Mutations in a minibinder against uracil-DNA glycosylase

The binder covered a patch of short helices and loops on uracil-DNA glycosylase, a DNA repair enzyme, here from Gammaproteobacteria. Exposed proline, leucine and tyrosine side chains lay in the middle, with charged and polar residues around them.

Target sequence: MELKDFITDPSWQSRLEHYWPSAEAQRLAAFLAQEIAQKQTILPAQADWFRALNLTPYEQVKVVIVGQDPYPTPGHAHGLSFSVDASVSPLPKSLKNIFQELNDDIGQCPINGDLSGWASQGVLLLNRVLTLRANQSNSHQGQGWETLTEQIIDQLNDHHHKLVFILWGKPAQQLQRLIEPRHLCLCSAHPSPLSAYRGFWGSKPFSQANDWLASQGLTAINWA

Starting binder, 63 residues: KIDLSNFSKEELEQLKYLLQAIKEGRHDEKFRKLAIYFLSKLERDNGPLSEYPFDELWEQINS

Here is the predicted structure of the unmutated complex.
């Protein structure tokens, strides 16, 4: 299968053209083709695998929020880290905690779990691993998605603006080794119920991101 | 499955209370100290839990 054909944004097509001939890209494509041939239920839908890139062109990126992999519950994941379709209720527990911190931080939060409004403003909602088998968390870890998403981070180092990277939890924070010092990394515990009390609560990443953007004369994110 | 063998009967009841409070979104300072104590105890026996599915732990404790 030709994974690159699911990236429709020209800026990301150009930034990633060097990656697709690699052996790593071919191994990832072969793995996903085999999953499909074995009739595994892969989430999110294939049209949504690269939705983060397709909704947030390279030049528009201001903030990167890194997730690990898609929600495993069918009907939740739609290609943006932490985001769910507007009709999903109740919210996934990590997203509920994100909205509670957002409300404590800036006094507002979105009315539903669809974060495409953040993406349209320059928030790249990027999972490290872009697929999984339904109901099987982490089932596609180590199959090559990480190499691609590290290439995406590497391309963002060259961005003409000083970006914000929001890195929740230790796995996401390992990406700091790839991020140049001119960009801001906002690190805290993961928002999940079993880790948020270790430093996610009170971390206030949303106001800090906006302060960073304002210091450069960039339009702040409307997080509501 | 989470290993609970080092928890007393009283500690298991406190863990059940803690998980109910987490499910309800409680995160005040007193609760945070309680959460850190019990979840750190779980992690000593089981390794990191930050990615462990909350609903699976909830169901194990409440079954």

All structures were predicted, and every binding outcome was computed from them rather than measured. Each round began from the parent, the best design up to that point. Mutations are always in the binder, and residues numbered above 63 are the target's.

Round 1. The binder bearing p.His27Arg was predicted to engage the target about as tightly as the parent. In a binder loop, His27 had hydrogen-bonded to target Gln100; arginine instead formed a salt bridge with Asp104 and lay against Tyr197 and Trp201. The binder shifted and lost contacts at Ser192 and Leu194, perhaps cancelling any gain. The parent was retained.

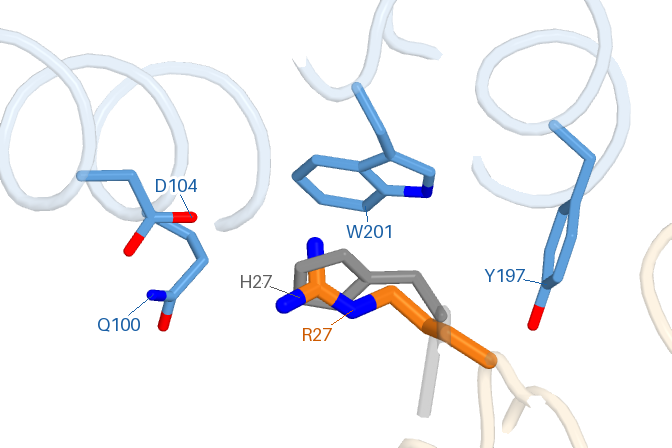
The p.His27Arg site, with the old side chain gray, the new one orange, and target Gln100, Asp104, Tyr197 and Trp201 blue. The close-ups each come from a single predicted structure, whose polar contacts are dashed; the text follows the consensus of the predictions, so the two can differ.

Round 2. Our calculations indicated that p.Leu57Pro strongly disfavored complex formation. Leu57, in the third helix, had rested on target Leu194, and the variant could not be placed reliably. Proline lacks a backbone amide hydrogen, so it probably disturbed the helix as well as removing that contact.

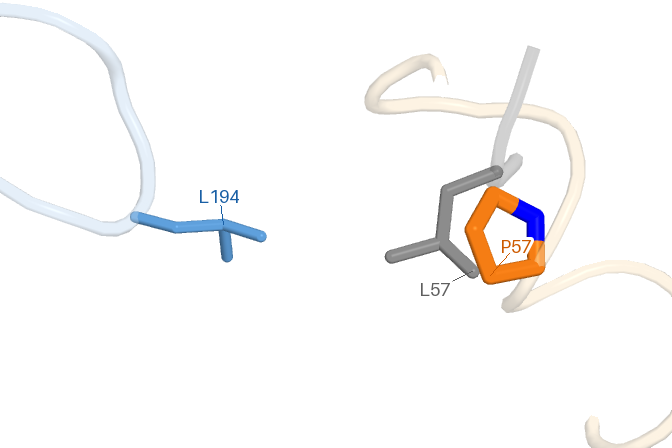
The p.Leu57Pro site beside target Leu194.

Round 3. With p.Leu39Phe + p.Tyr52Phe, predicted binding went down. Both original residues had touched target Leu194, with Leu39 also reaching Tyr197, and the variant's position was uncertain. Either the added bulk in the second helix or the missing hydroxyl in the third could have been responsible.

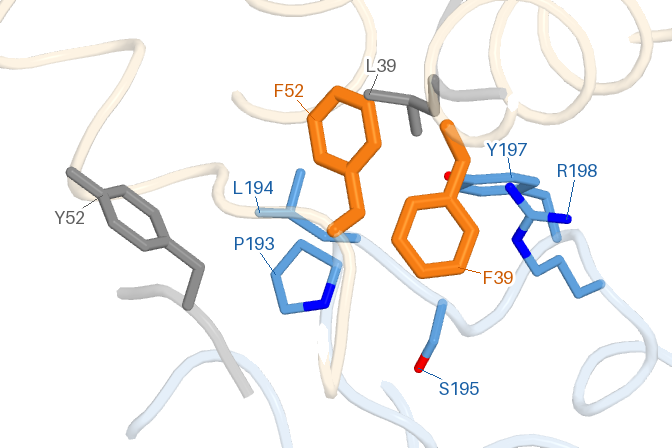
The p.Leu39Phe + p.Tyr52Phe variant laid onto the parent's pose, near target Leu194, Tyr197 and Arg198.

Round 4. When p.Arg32Ala was modeled, the complex was greatly destabilized. Arg32, in the second helix, had lain against target Tyr197. Alanine was presumably too short to cover the ring, and no dependable binding mode emerged.

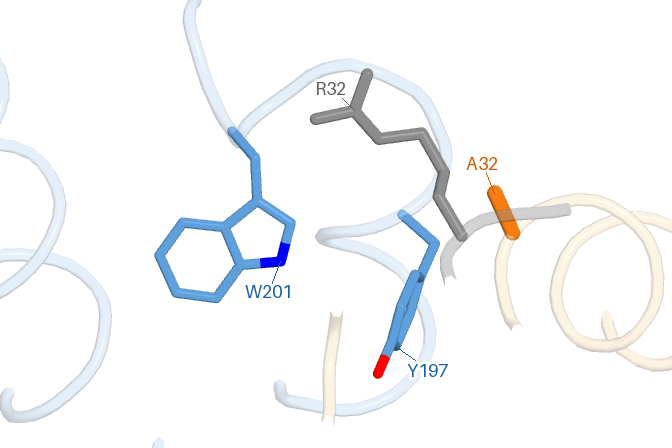
The p.Arg32Ala site with target Tyr197 and Trp201.

Round 5. The binder bearing p.Gly25Thr + p.His27Leu + p.Asp55Phe was predicted to hold the target far less tightly than the parent. Gly25 had only grazed target Gln100, but His27 had hydrogen-bonded to it, and Asp55 had paired with Lys93. Leucine and phenylalanine cannot make those polar interactions, though the variant's placement was unclear and no single mutation could be blamed.

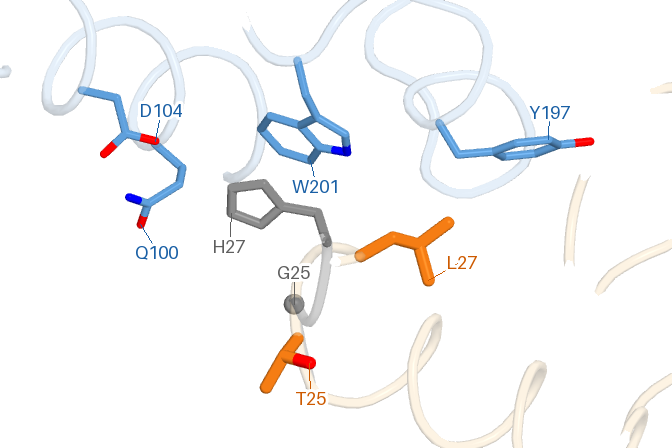
The p.Gly25Thr + p.His27Leu sites with target Gln100, Asp104, Tyr197 and Trp201.

Round 6. By our calculations, p.Glu43Ser weighed heavily against complex formation. Glu43 had reached from the second helix to form a salt bridge with target Arg198. Short, neutral serine cannot replace that link, which may explain why the variant found no convincing orientation.

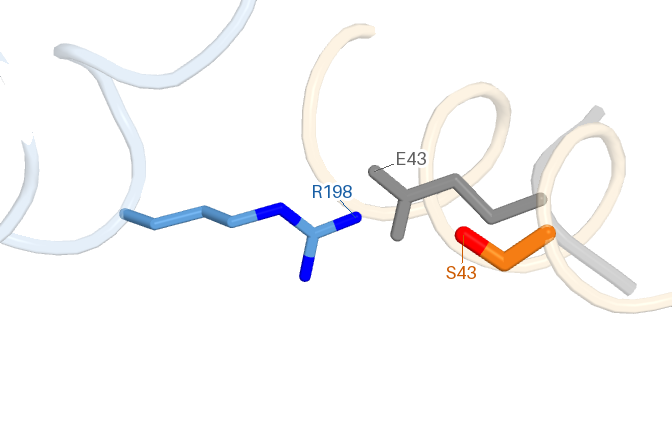
The p.Glu43Ser variant superimposed on the parent's pose, beside target Arg198.

Round 7. Predicted binding rose with p.Glu51Asp + p.Tyr52Asp. Where Glu51 had just brushed target His190, Asp51 hydrogen-bonded to Ser192 and, backbone to backbone, to Leu194. Position 52 left Leu194 for Pro193 and a salt bridge with Lys93, a natural partner for a carboxylate. The binder also shifted, moving Arg32 from Tyr197 to Trp201, so the gain had several possible sources. This variant became the parent.

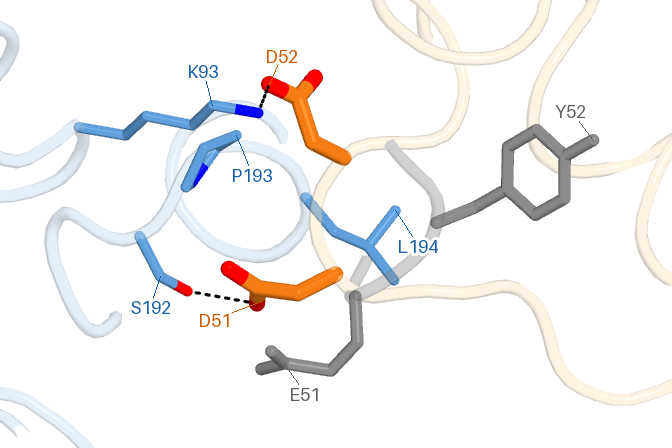
The p.Glu51Asp + p.Tyr52Asp sites, with the old binder laid onto the new pose, near target Lys93, Ser192, Pro193 and Leu194.

Round 8. When p.His27Arg + p.Phe31Val + p.Asp51Glu was modeled, the complex was stabilized. Arg27 turned a hydrogen bond with target Asp104 into a salt bridge. Val31 lightly touched Tyr197, whereas Phe31 had lacked a steady partner, and the restored Glu51 exchanged the aspartate's hydrogen bonds for contact with Lys93. Binder Ile22 and Ile36 settled against Tyr197, while Glu43 lost its bridge. All three mutations were carried forward.

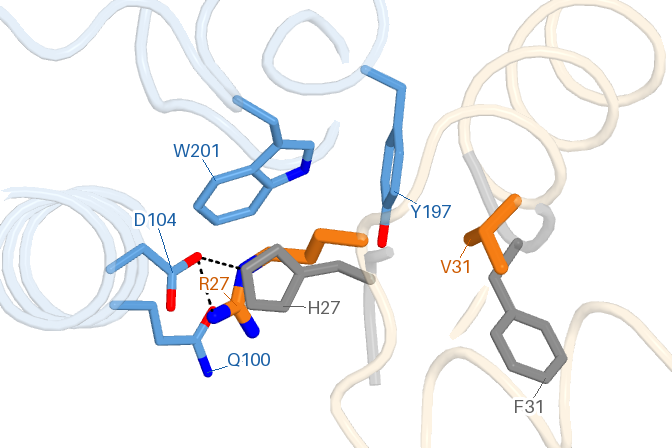
The p.His27Arg + p.Phe31Val sites with target Gln100, Asp104, Tyr197 and Trp201.

Round 9. The binder bearing p.Arg27His + p.Ile36Tyr was expected to engage the target less tightly than the parent. Histidine offered target Asp104 a hydrogen bond in place of the salt bridge, and Tyr36 only skimmed Tyr197 and Arg198, against which isoleucine had packed. Either loss could have mattered, and the return of the Glu43 bridge did not compensate.

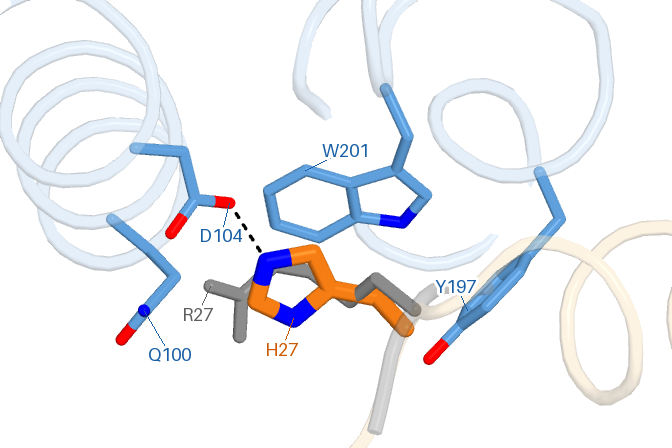
The p.Arg27His site with target Gln100, Asp104, Tyr197 and Trp201.

Round 10. Our calculations indicated that p.Leu39Ile was roughly neutral toward complex formation. In this parent, Leu39 made only glancing contact with target Pro193, Leu194 and Arg198. Isoleucine sat against Leu194, apparently an adequate substitute of the same size and character. The parent kept leucine.

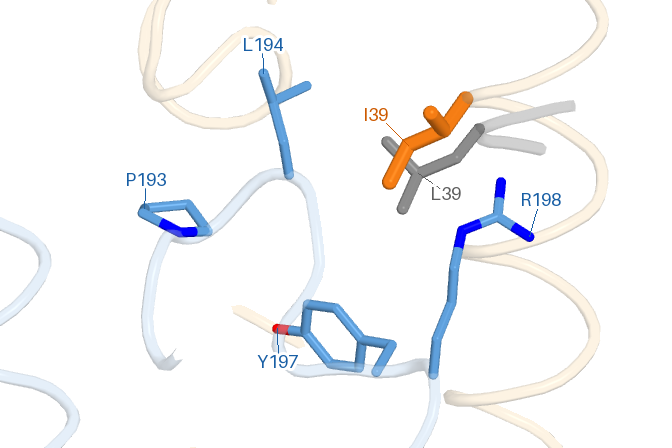
The p.Leu39Ile site among target Pro193, Leu194, Tyr197 and Arg198.

Round 11. With p.Arg27Val, predicted binding fell steeply. Valine has neither the charge to pair with target Asp104 nor the length that had brought arginine against Gln100 and Trp201. Those losses probably explain why the binder no longer had a well-defined position.

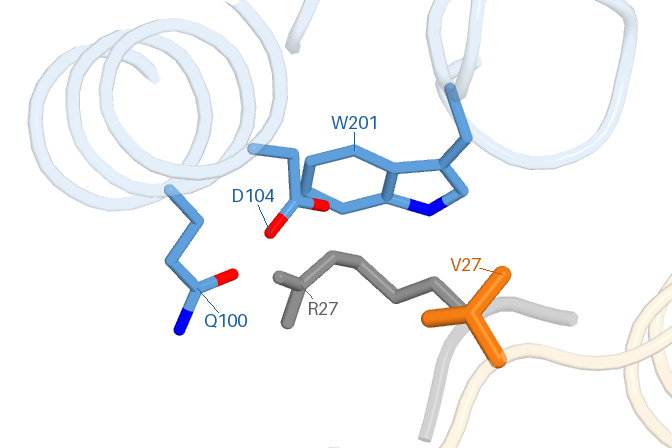
The p.Arg27Val variant laid onto the parent's pose, with target Gln100, Asp104 and Trp201.

Round 12. When p.Arg32Glu + p.Leu39Lys + p.Asp55Ile was modeled, the complex was severely destabilized. Arg32 had hydrogen-bonded to the backbone of target Trp201, Leu39 had bordered Leu194 and Arg198, and Asp55 had bridged to Lys93. Reversing, adding and removing a charge at these respective sites could each have hurt, but there was no trustworthy arrangement to inspect.

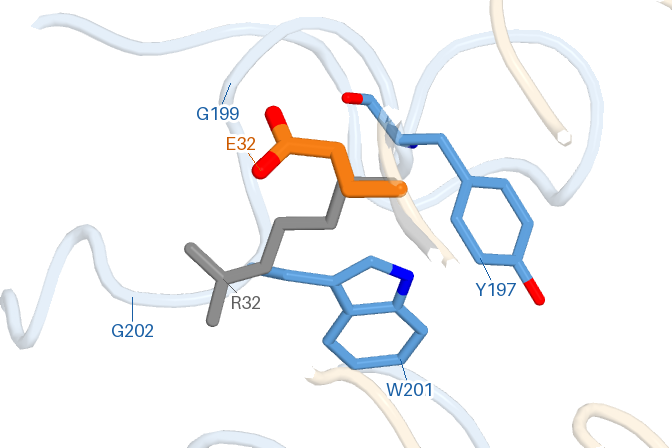
The p.Arg32Glu site, with the variant superimposed on the parent's pose, near target Tyr197 and Trp201.

Round 13. The binder bearing p.Ala35Leu + p.Ile36Asp + p.Glu51Gln was predicted to bind much less tightly than the parent. Leu35 kept alanine's contact with target Tyr197 and added Leu194, Asp36 hydrogen-bonded to Tyr197 but left Arg198, and Gln51 moved from Lys93 to Gln68, Phe82 and Ser94. The binder shifted, separating Arg27 from Asp104 and Ile22 from Tyr197 and breaking Arg32's hydrogen bond. The new contacts seemed poor compensation.

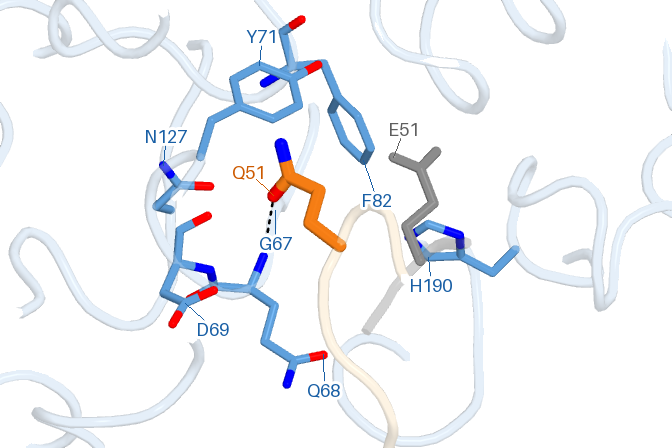
The p.Glu51Gln site, with the old binder laid onto the new pose, near target Gln68, Phe82 and His190.

Round 14. The calculations showed p.Glu51Asp strongly disfavoring the complex. The shorter residue gave up target Lys93 for a backbone hydrogen bond with Leu194. Although Glu43 regained its bridge, Asp55 lost its own, Ser40 lost a hydrogen bond to Arg198, and Ile36 left Tyr197. Aspartate had been part of the improvement in round 7, so either its effect depended on context or p.Tyr52Asp had supplied that gain.

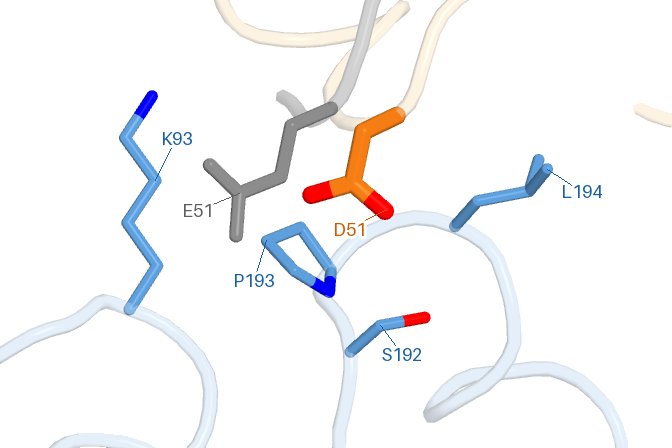
The p.Glu51Asp site with target Lys93, Ser192, Pro193 and Leu194.

Round 15. Predicted binding went up with p.Pro53Ala. Pro53, early in the third helix, had leaned on target Leu194, which alanine scarcely reached. The binder repositioned: Arg27 and Val31 packed against Tyr197 and the Arg26 backbone hydrogen-bonded to it, while Ile36 left that ring and Arg32 left Trp201. The benefit probably came from this rearrangement, and the variant became the parent.

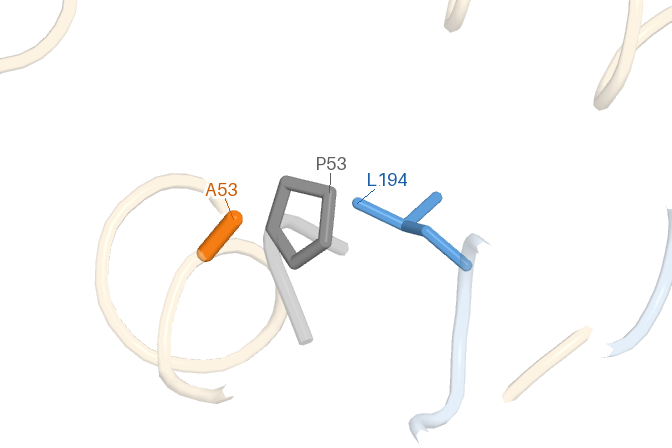
The p.Pro53Ala site beside target Leu194, with the old binder laid onto the new pose.

Round 16. When p.Arg27Phe was modeled, the complex was greatly destabilized. Phenylalanine still touched target Trp201 but lost the Asp104 salt bridge and the contact with Tyr197. Bulk alone seemed unable to replace arginine's charge and reach.

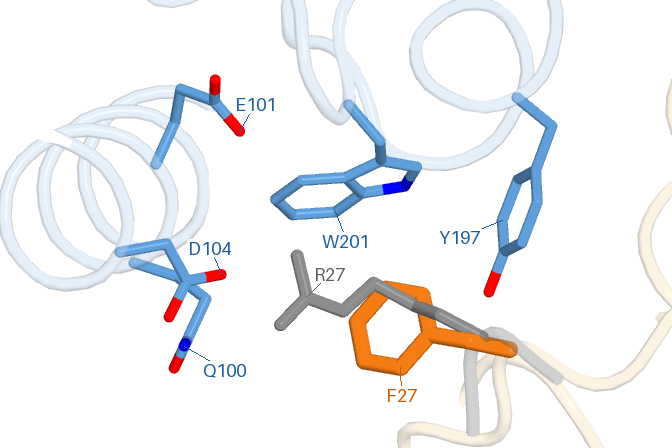
The p.Arg27Phe site with target Asp104, Tyr197 and Trp201.

The best design came from round 15. It differed from the start by p.His27Arg + p.Phe31Val + p.Tyr52Asp + p.Pro53Ala and was predicted to bind far better.

Final sequence: KIDLSNFSKEELEQLKYLLQAIKEGRRDEKVRKLAIYFLSKLERDNGPLSEDAFDELWEQINS

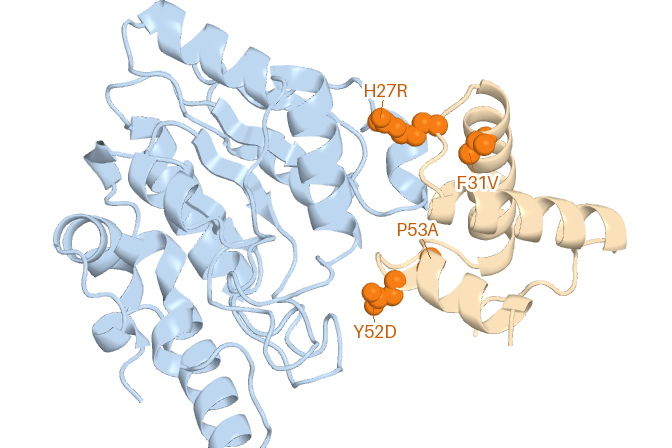
The whole final complex, with the target pale blue, the binder pale orange, and side chains that differ from the start as orange spheres.

The predictions favored a binder that surrounded target Tyr197, here with Ile22, Arg27, Val31, Arg32 and Ala35, and covered Pro193 and Leu194 with Phe54 and Leu39. Isoleucine served about equally at 39, and alanine beat proline at 53. Around that center they favored complementary charges: Arg27 facing target Asp104, Asp55 facing Lys93, and Glu43 facing Arg198. These depended on context, since Arg27 alone was neutral at the start and the Glu43 bridge also appeared in poorer variants. With Arg27 and Val31 present, position 51 preferred glutamate to aspartate. Val31 and Asp52 were never tested alone.

The changes the predictions most clearly disfavored were hydrophobic replacements for Arg27, truncation of Arg32 or Glu43, and proline within the helix at 57. Hydrophobic residues at 55 were also suspect, though they were tried only alongside other mutations.